Side-chain changes in a minibinder against glycine cleavage system H protein

The site on glycine cleavage system H protein from Clostridiales Family XVII Incertae Sedis posed a mixed chemical problem. Its strands and loops presented aromatic rings, small residues and exposed backbone among charges of both signs. A binder had to cover the nonpolar surface without leaving nearby polar groups short of partners.

Target sequence: MAEIQGCDIPENLLYDIENNVWVRTENGIATVGMTDPAQTLSGRILFVRPKRVGAVIEQGKSLASLESGKWAGPLVCPVSGTIVETNATLLQEPALLNIDPYGAAWIAKLSYDPQQDLHHLVTGDEALRLYREKIVRDKIQCMRCS

Starting minibinder, 87 residues: SEEEEEEKEWKKEFKKLLKEYKKELKELKKLIEEKGDPTEEIEDKLDLADDFIDMIEFKVKNNKKPSKNAAKAYEALAEDVKEYLRQ

Folding the sequences together gives this model.
């Protein structure tokens, strides 16, 4: 796991770096959440509301709405697909997004076509290089609000 | 009590805002439909505006005071749609 200015960036995830979203793919299912830089920039997350199970979401559209003490806005969907599960724990414990963004605080799982074009997502060394550039440029120092 | 008075005050405020926002968004959607051929960006903004209204309403229904950030986000989205309509 790489760390850049206190931000954890796991090497084995896909990233939409522009929108600060991560993706884990397995067997035609995409698990989606917000990154460590995203939770840092947002501050303490107060509320998250994913679209409903069964919704068809296009890449680039809103997958969920979020509210923090500093900000409210969308989680941008990184892949086109159909929501098959949302993380019900986040209704009661939205601050898990600040504490464990890559683990317990996944937001939604989508059924997606593995053949779709995912060139906007990056992983491995390229993701680390690009995220380092963003983290340094934007002066992001990751922290966990708890 | 001070807690009962404070709770009554914010609920009244947000219930009034919700009525105003819902009316405004309905009017904006009607005007966008009449103008025709909305951009994908404008459609996305209308969708997100609905989401923030729903978030505020959910919090009020569950006795949780909404923050001003969702209201600010709605208002910014509504203003963007109004600017589009002026073109």
């Amino acid at each position: 796991m790489a760390e850049i200015q206190g931000c954890d960036i796991p090497e084995n995830l896909l990233y939409d770096i522009e929108n600060n979203v991560w993706v884990r793919t397995e067997n035609g299912i995409a698990t989606v959440g917000m990154t460590d830089p995203a939770q840092t920039l947002s501050g303490r997350i107060l509320f998250v509301r994913p679209k409903r199970v069964g919704a068809v979401i296009e890449q680039g559209k809103s997958l969920a709405s979020l509210e923090s003490g500093k900000w409210a806005g969308p989680l941008v969907c990184p892949v086109s697909g159909t929501i098959v599960e949302t993380n019900a724990t986040l209704l009661q414990e939205p601050a898990l997004l600040n504490i464990d963004p890559y683990g317990a605080a996944w937001i939604a799982k989508l059924s997606y076509d593995p053949q779709q074009d995912l060139h906007h997502l990056v992983t491995g060394d390229e993701a680390l290089r690009l995220y380092r550039e963003k983290i340094v440029r934007d002066k992001i120092q990751c922290m966990r609000c708890s | 009590s001070e807690e009962e008075e404070e709770e009554k005050e914010w609920k009244k405020e947000f219930k009034k805002l919700l009525k105003e926002y819902k009316k405004e968004l309905k009017e904006l959607k009607k005007l966008i439909e009449e103008k025709g051929d909305p951009t994908e960006e404008i459609e996305d903004k209308l969708d997100l505006a609905d989401d923030f209204i729903d978030m505020i309403e959910f919090k009020v229904k569950n006795n949780k005071k909404p923050s001003k950030n969702a209201a600010k986000a709605y208002e910014a989205l509504a203003e963007d749609v109004k600017e589009y309509l002026r073109q």

The starting design met the target through its second helix, the following loop and the start of its third helix. Each new design was compared with the baseline, the best design up to that point. All structures and outcomes were computed rather than measured, and real binding may differ.

The first design changed binder glutamate 40 to lysine and leucine 48 to valine, and predicted binding was about the same. Glu40 had formed a salt bridge with target Lys61 while lying near the like charge of target Glu58. Lys40 had no steady partner, so the loss of an attraction and a repulsion may have cancelled. Valine rested on target Pro74, as leucine had. Neither substitution was kept.

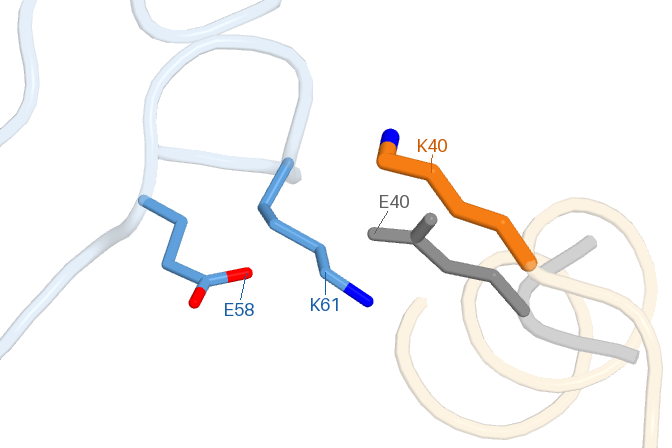
Binder glutamate 40 to lysine beside target Glu58 and Lys61, with the old side chain gray, the new one orange and target residues blue. The close-ups each come from a single predicted structure, whose polar contacts are dashed; the text counts only contacts that most of the models share.

Changing aspartate 44 to asparagine and lysine 59 to glutamate also left predicted binding essentially unchanged. Asn44 stayed against target Lys61 but gave up the salt bridge. Lys59 had lain on target Phe47 and paired with target Glu67, whereas Glu59 did neither and brought two acids together. The contacts did not explain why these losses cost so little. The starting design remained the baseline.

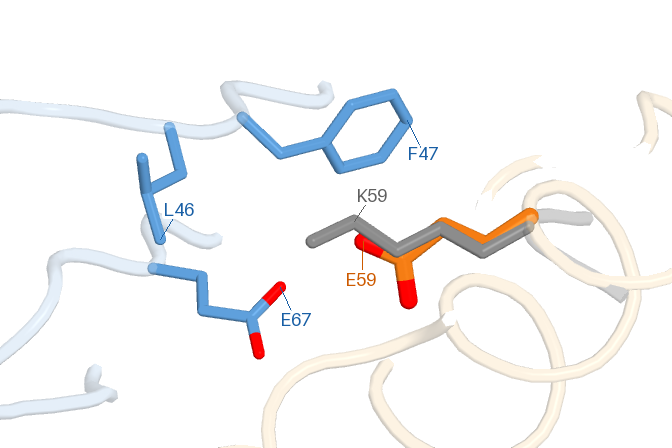
Binder lysine 59 to glutamate, with target Leu46, Phe47 and Glu67.

A design with aspartate 51 to glycine and serine 67 to threonine outperformed the baseline in silico. Glycine gave up a salt bridge to target Lys51 and only grazed target Ser65. In the binder loop, Thr67 retained a hydrogen bond to target Glu67 and added packing against it. Binder Met55 and Phe58 also reached target Arg49, and Phe58 met target Leu91. Removing the aspartate may have let the helix settle closer, though either substitution could have supplied the gain. Both were carried forward.

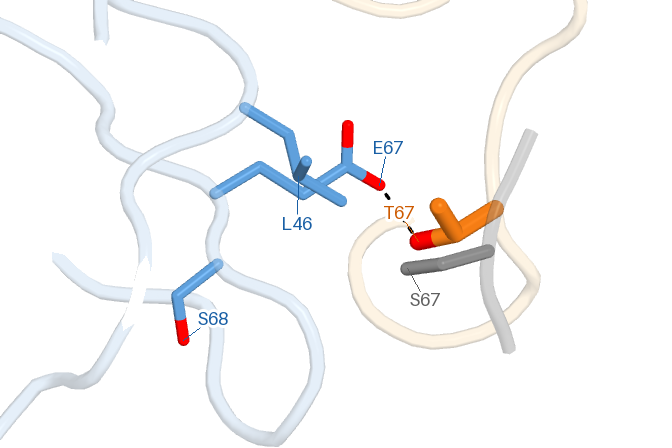
Binder serine 67 to threonine, near target Leu46, Glu67 and Ser68.

Glutamate 40 to aspartate, together with lysine 59 to arginine, was predicted to weaken binding. The shorter acid lost the salt bridge to target Lys61, probably for lack of reach. Arg59 preserved the contacts with target Phe47 and Glu67 and added a hydrogen bond to the backbone of target Leu46. That extra bond did not rescue the pair, which was dropped.

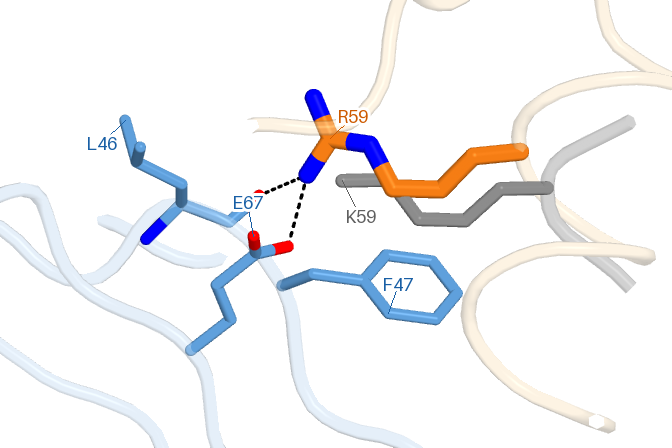
Binder lysine 59 to arginine, with target Leu46, Phe47 and Glu67.

With phenylalanine 52 to histidine and asparagine 69 to tyrosine, predicted binding was far weaker. The binder could not be placed reliably, so only the old contacts offered clues. Phe52 had covered target Ser65, Ala72 and Gly73, small residues that leave room for a flat ring. Asn69, on the third helix, had hydrogen bonded to the backbone of target Ser68 and Gly69. A more polar ring at 52 or a bulky one at 69 could have upset these fits, and the baseline stood.

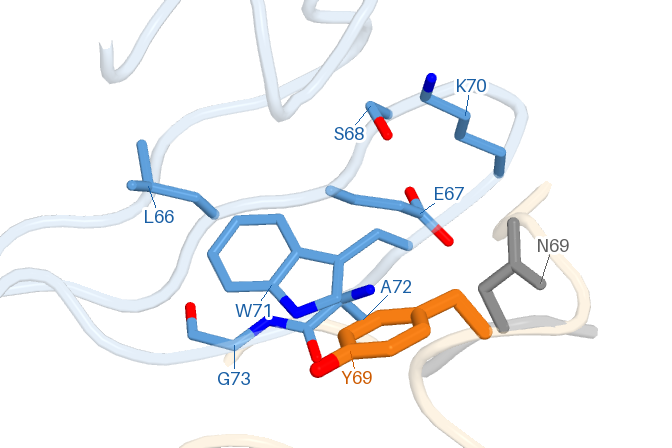
Binder asparagine 69 to tyrosine, laid onto the earlier pose beside target Ser68, Lys70 and Trp71.

Threonine 67 to asparagine with alanine 70 to aspartate underperformed by a wide margin in silico. Here too there was no trustworthy bound arrangement. Thr67 had bonded to and leaned on target Glu67, while binder Ala70 had brushed target Glu67 and Ala72. Aspartate plausibly crowded a negative charge against the glutamate, but losing threonine may also have mattered. Both were discarded.

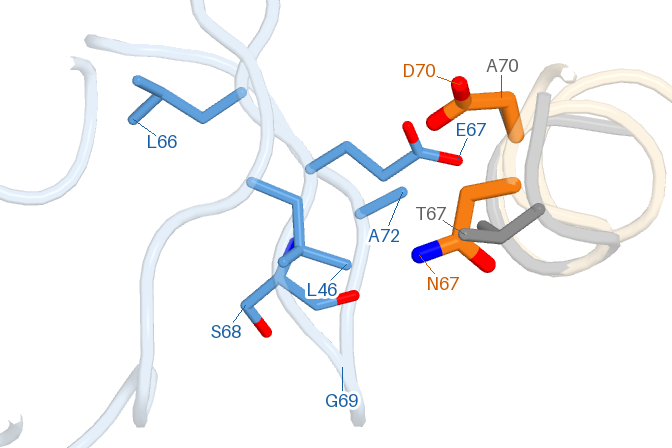
Binder threonine 67 to asparagine and alanine 70 to aspartate, overlaid on the earlier pose near target Glu67, Ser68 and Ala72.

Aspartate 44 to asparagine, now paired with leucine 48 to asparagine, was predicted to strengthen binding greatly. Asn44 exchanged the salt bridge with target Lys61 for hydrogen bonds to that lysine and the backbone of target Gly60. Asn48 still lay against target Pro74. Further along the helix, Asp47 gained packing on target Lys61 and a bond to the backbone of target Ser62, and the Gly51 backbone bonded to target Ser65, although binder Glu40 lost its salt bridge.

An amide can both donate and accept hydrogen bonds, which may suit this target loop. Asn44 had brought no net gain alongside Glu59, however, so it could not take sole credit. Both asparagines entered the baseline.

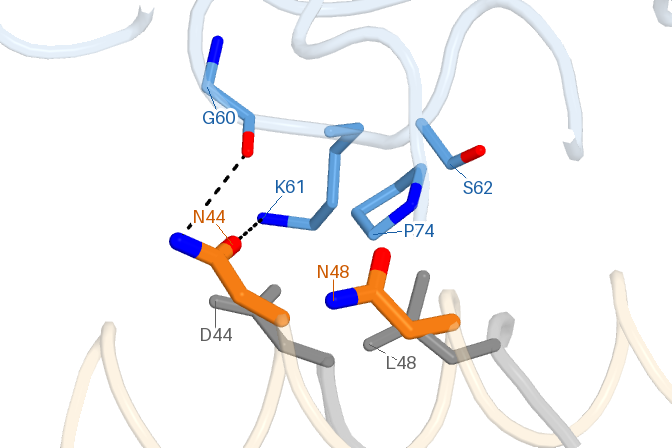
Binder aspartate 44 to asparagine and leucine 48 to asparagine, with target Gly60, Lys61, Ser62 and Pro74.

Changing asparagine 44 to histidine and phenylalanine 52 to glutamate made predicted binding much weaker, and no dependable complex emerged. Histidine may have failed to reproduce the amide's bonds to target Gly60 and Lys61. Glutamate would have put a charge where the ring had covered target Ala72 and Gly73, and burying an unpaired carboxylate is generally costly. The design was set aside.

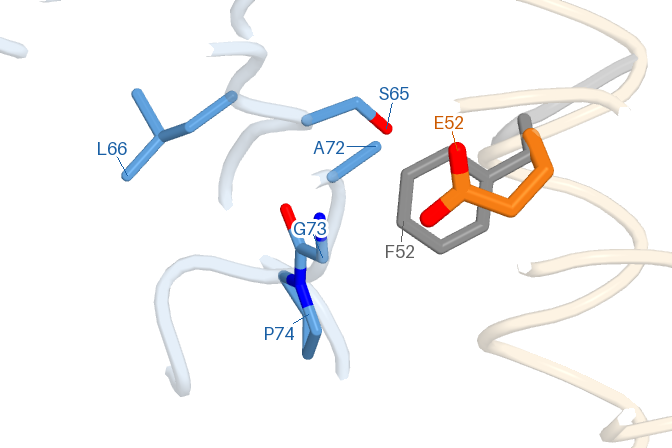
Binder phenylalanine 52 to glutamate, near target Ser65, Ala72 and Gly73.

Glycine 51 to aspartate and threonine 67 to serine restored two starting residues and strongly underperformed in silico. Asp51 regained its salt bridge with target Lys51 and bonded to target Ser62, but binder Asp47 lost its contacts with target Lys61 and Ser62, and binder Asp54 lost a salt bridge to target Arg49. Ser67 still hydrogen bonded to target Glu67, without threonine's packing or backbone bond. A local ion pair seemed to come at the expense of the wider fit, and Gly51 and Thr67 stayed.

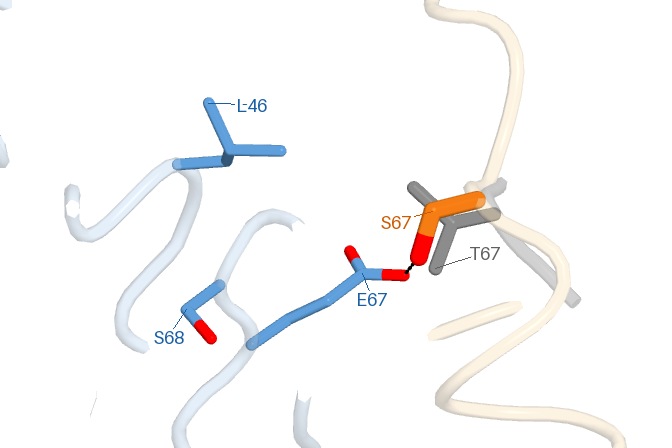
Binder threonine 67 to serine, beside target Leu46, Glu67 and Ser68.

Predicted binding was stronger after lysine 8 to arginine and methionine 55 to leucine. Position 8, on the first helix, had no lasting target contact in either form. Leu55 touched the same target residues as methionine, namely Phe47, Arg49, Ser65 and Glu67, and neighbouring Asp54 gained packing on that arginine. Leucine has fewer rotatable bonds and may have filled the space at a lower entropic cost, although a contribution from Arg8 was not excluded. This became the baseline.

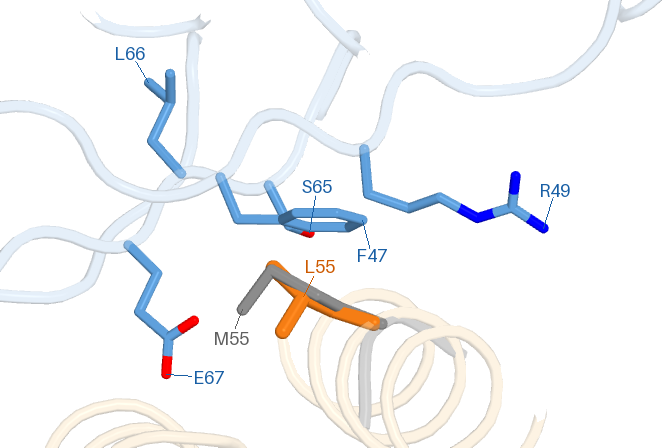
Binder methionine 55 to leucine, among target Phe47, Arg49, Ser65 and Glu67.

Aspartate 47 to glutamate with lysine 59 to glutamate was predicted to weaken binding. Asp47 had paired with target Lys51, rested on target Lys61 and bonded to the backbone of target Ser62. Glutamate only skimmed these residues, suggesting that length mattered even with the charge conserved. Glu59 stayed on target Phe47 but faced target Glu67 with a like charge in place of a salt bridge. Neither was retained.

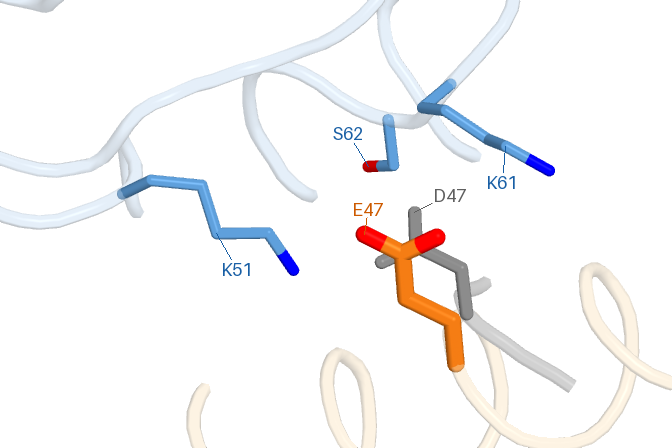
Binder aspartate 47 to glutamate, with target Lys51, Lys61 and Ser62.

Phenylalanine 58 to leucine and proline 66 to serine gave far weaker predicted binding. Phe58 had lain against target Phe47 and Arg49, while leucine contacted target Arg49 and Leu91 and left the aromatic partner. Ser66 reached target Phe47, whereas proline had only grazed target Glu67. Binder Asn44, Asp47 and Asp54 also lost contacts. Losing the ring pairing or loosening the binder loop could have shifted the helix, and the baseline was kept.

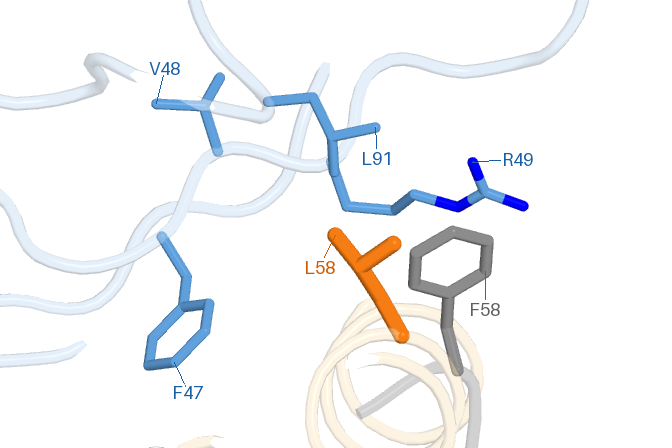
Binder phenylalanine 58 to leucine, near target Phe47, Arg49 and Leu91.

The design with aspartate 47 to leucine and leucine 55 to alanine underperformed severely in silico, leaving its placement uncertain. Leucine at 47 could supply neither the salt bridge to target Lys51 nor the side-chain bond to target Ser62. Alanine at 55 was probably too small to fill the space among target Phe47, Arg49, Ser65 and Glu67. The two effects could not be separated, and both substitutions were dropped.

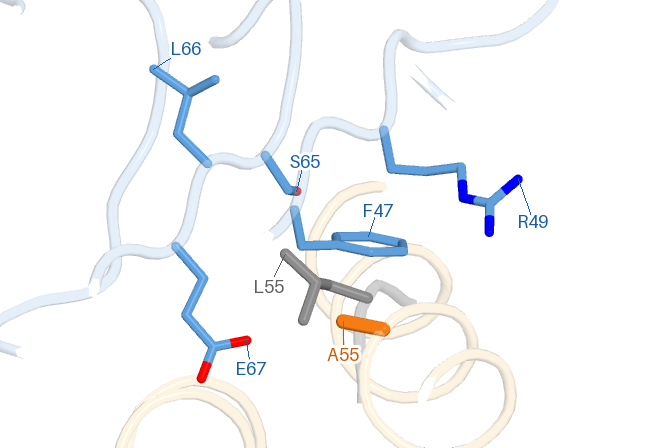
Binder leucine 55 to alanine, with target Phe47, Arg49, Ser65 and Glu67.

Asparagine 44 to aspartate and asparagine 48 to lysine weakened predicted binding. Asp44 recovered the salt bridge to target Lys61 but lost the amide's hydrogen bonds, including the one to the target Gly60 backbone. Lys48 sat against target Pro74, like every residue tried there. The result was consistent with a preference for a hydrogen bond donor at 44, though the new charge at 48 may have contributed. The asparagines remained.

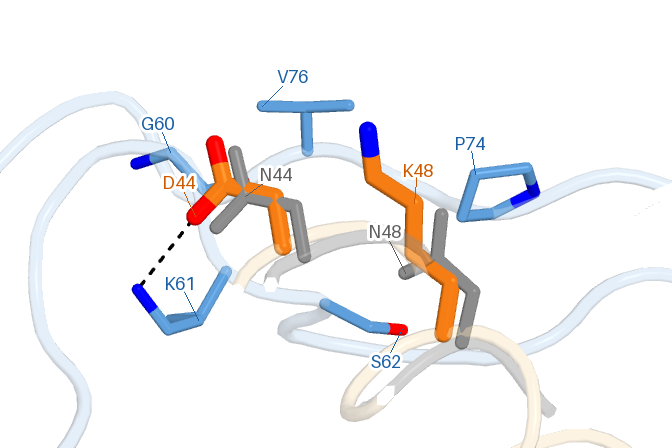
Binder asparagine 44 to aspartate and asparagine 48 to lysine, beside target Gly60, Lys61 and Pro74.

Glutamate 40 to lysine, this time with leucine 77 to phenylalanine, outperformed the baseline in silico. Glu40 had by now only a glancing contact with target Gln59, whereas Lys40 formed a salt bridge with target Glu58. On the third helix, Phe77 reached target Pro74, where leucine had made no steady contact. Lys40 had found no partner in the first design, so its value may have depended on the intervening changes, or the gain may have come from Phe77. Both were adopted.

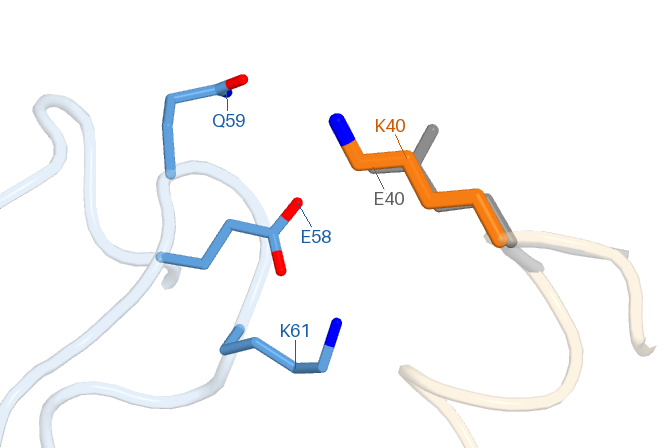
Binder glutamate 40 to lysine, with target Glu58, Gln59 and Lys61.

With threonine 67 to serine and phenylalanine 77 to leucine, predicted binding was weaker. Serine made the same kinds of contact with target Glu67 as threonine, while Leu77 lost touch with target Pro74. This pointed toward a useful role for the larger ring, without ruling out a subtler benefit from threonine. The baseline did not change.

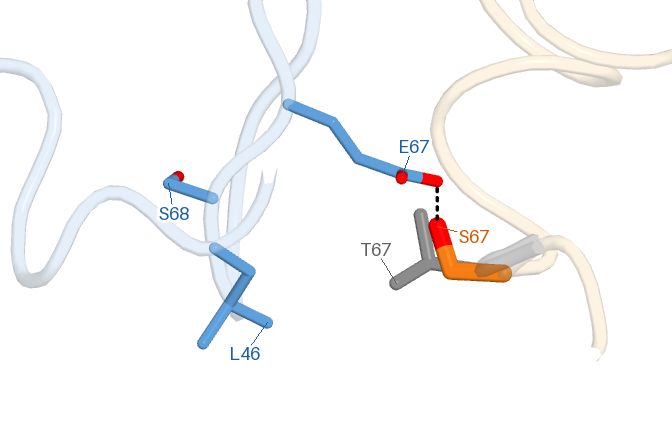
Binder threonine 67 to serine, near target Leu46, Glu67 and Ser68.

Asparagine 69 to glutamate with alanine 70 to valine performed about as well as the baseline in silico. Glu69 still lay against target Lys70 and Trp71 but lost the bonds to the backbone of target Ser68 and Gly69. Val70 made fuller contact with target Glu67 than alanine had, perhaps offsetting that loss. The pair was not carried forward.

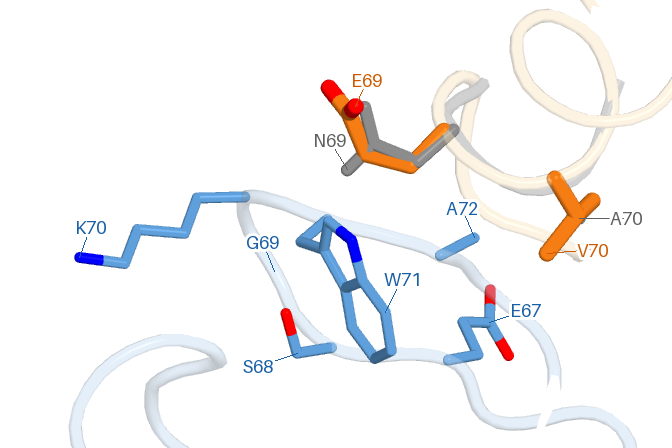
Binder asparagine 69 to glutamate and alanine 70 to valine, along target Glu67 through Ala72.

Aspartate 47 to glutamine and aspartate 54 to glutamine were predicted to weaken binding sharply. Gln47 kept the contacts with target Lys61 and Ser62, and Gln54 hydrogen bonded to target Arg49. The salt bridges to target Lys51 and Arg49 were gone, however, as was the packing of residue 54 on the arginine. Neutral amides apparently could not replace the charge at one or both positions, and the aspartates were kept.

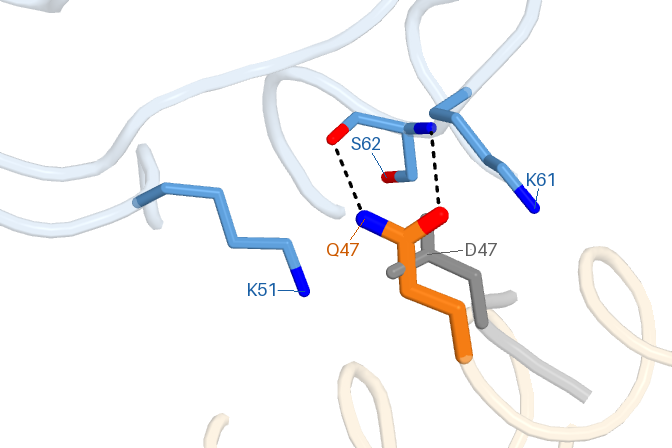
Binder aspartate 47 to glutamine, with target Lys51, Lys61 and Ser62.

The best design overall was the one that introduced Lys40 and Phe77, having inherited Arg8, Asn44, Asn48, Gly51, Leu55 and Thr67. It far outperformed the starting design in silico, and its interface was predicted with confidence.

Its sequence: SEEEEEEREWKKEFKKLLKEYKKELKELKKLIEEKGDPTKEIENKLDNADGFIDLIEFKVKNNKKPTKNAAKAYEAFAEDVKEYLRQ

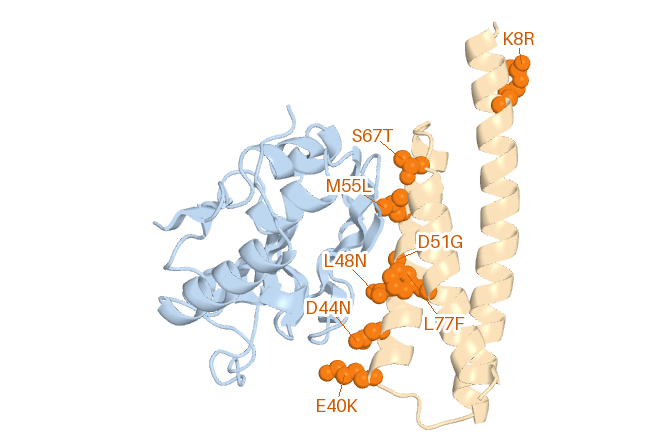
The whole final complex, with the target pale blue, the binder pale orange and side chains that differ from the start as orange spheres.

The predictions favored a nonpolar centre on the binder's second helix, with Phe52 over target Ser65, Ala72 and Gly73, and Leu55 and Phe58 against target Phe47 and Arg49. Beside it they favored glycine at 51, asparagines at 44 and 48 by target Gly60 and Pro74 respectively, threonine at 67 against target Glu67, and phenylalanine at 77 on target Pro74. The preferred charges complemented the target's, with short acids at 47 and 54 for target Lys51 and Arg49 and, less decisively, lysines at 40 and 59 for target Glu58 and Glu67.

The predictions disfavored designs with polar residues at 52, alanine at 55, leucine at 58, aspartate at 51 or 70, a longer acid at 47, or neutral residues at 47 and 54. Because substitutions came in pairs, each single-position preference remained an inference. Overall, the models favored close packing and hydrogen bonds to the target backbone, with salt bridges where they left that fit intact.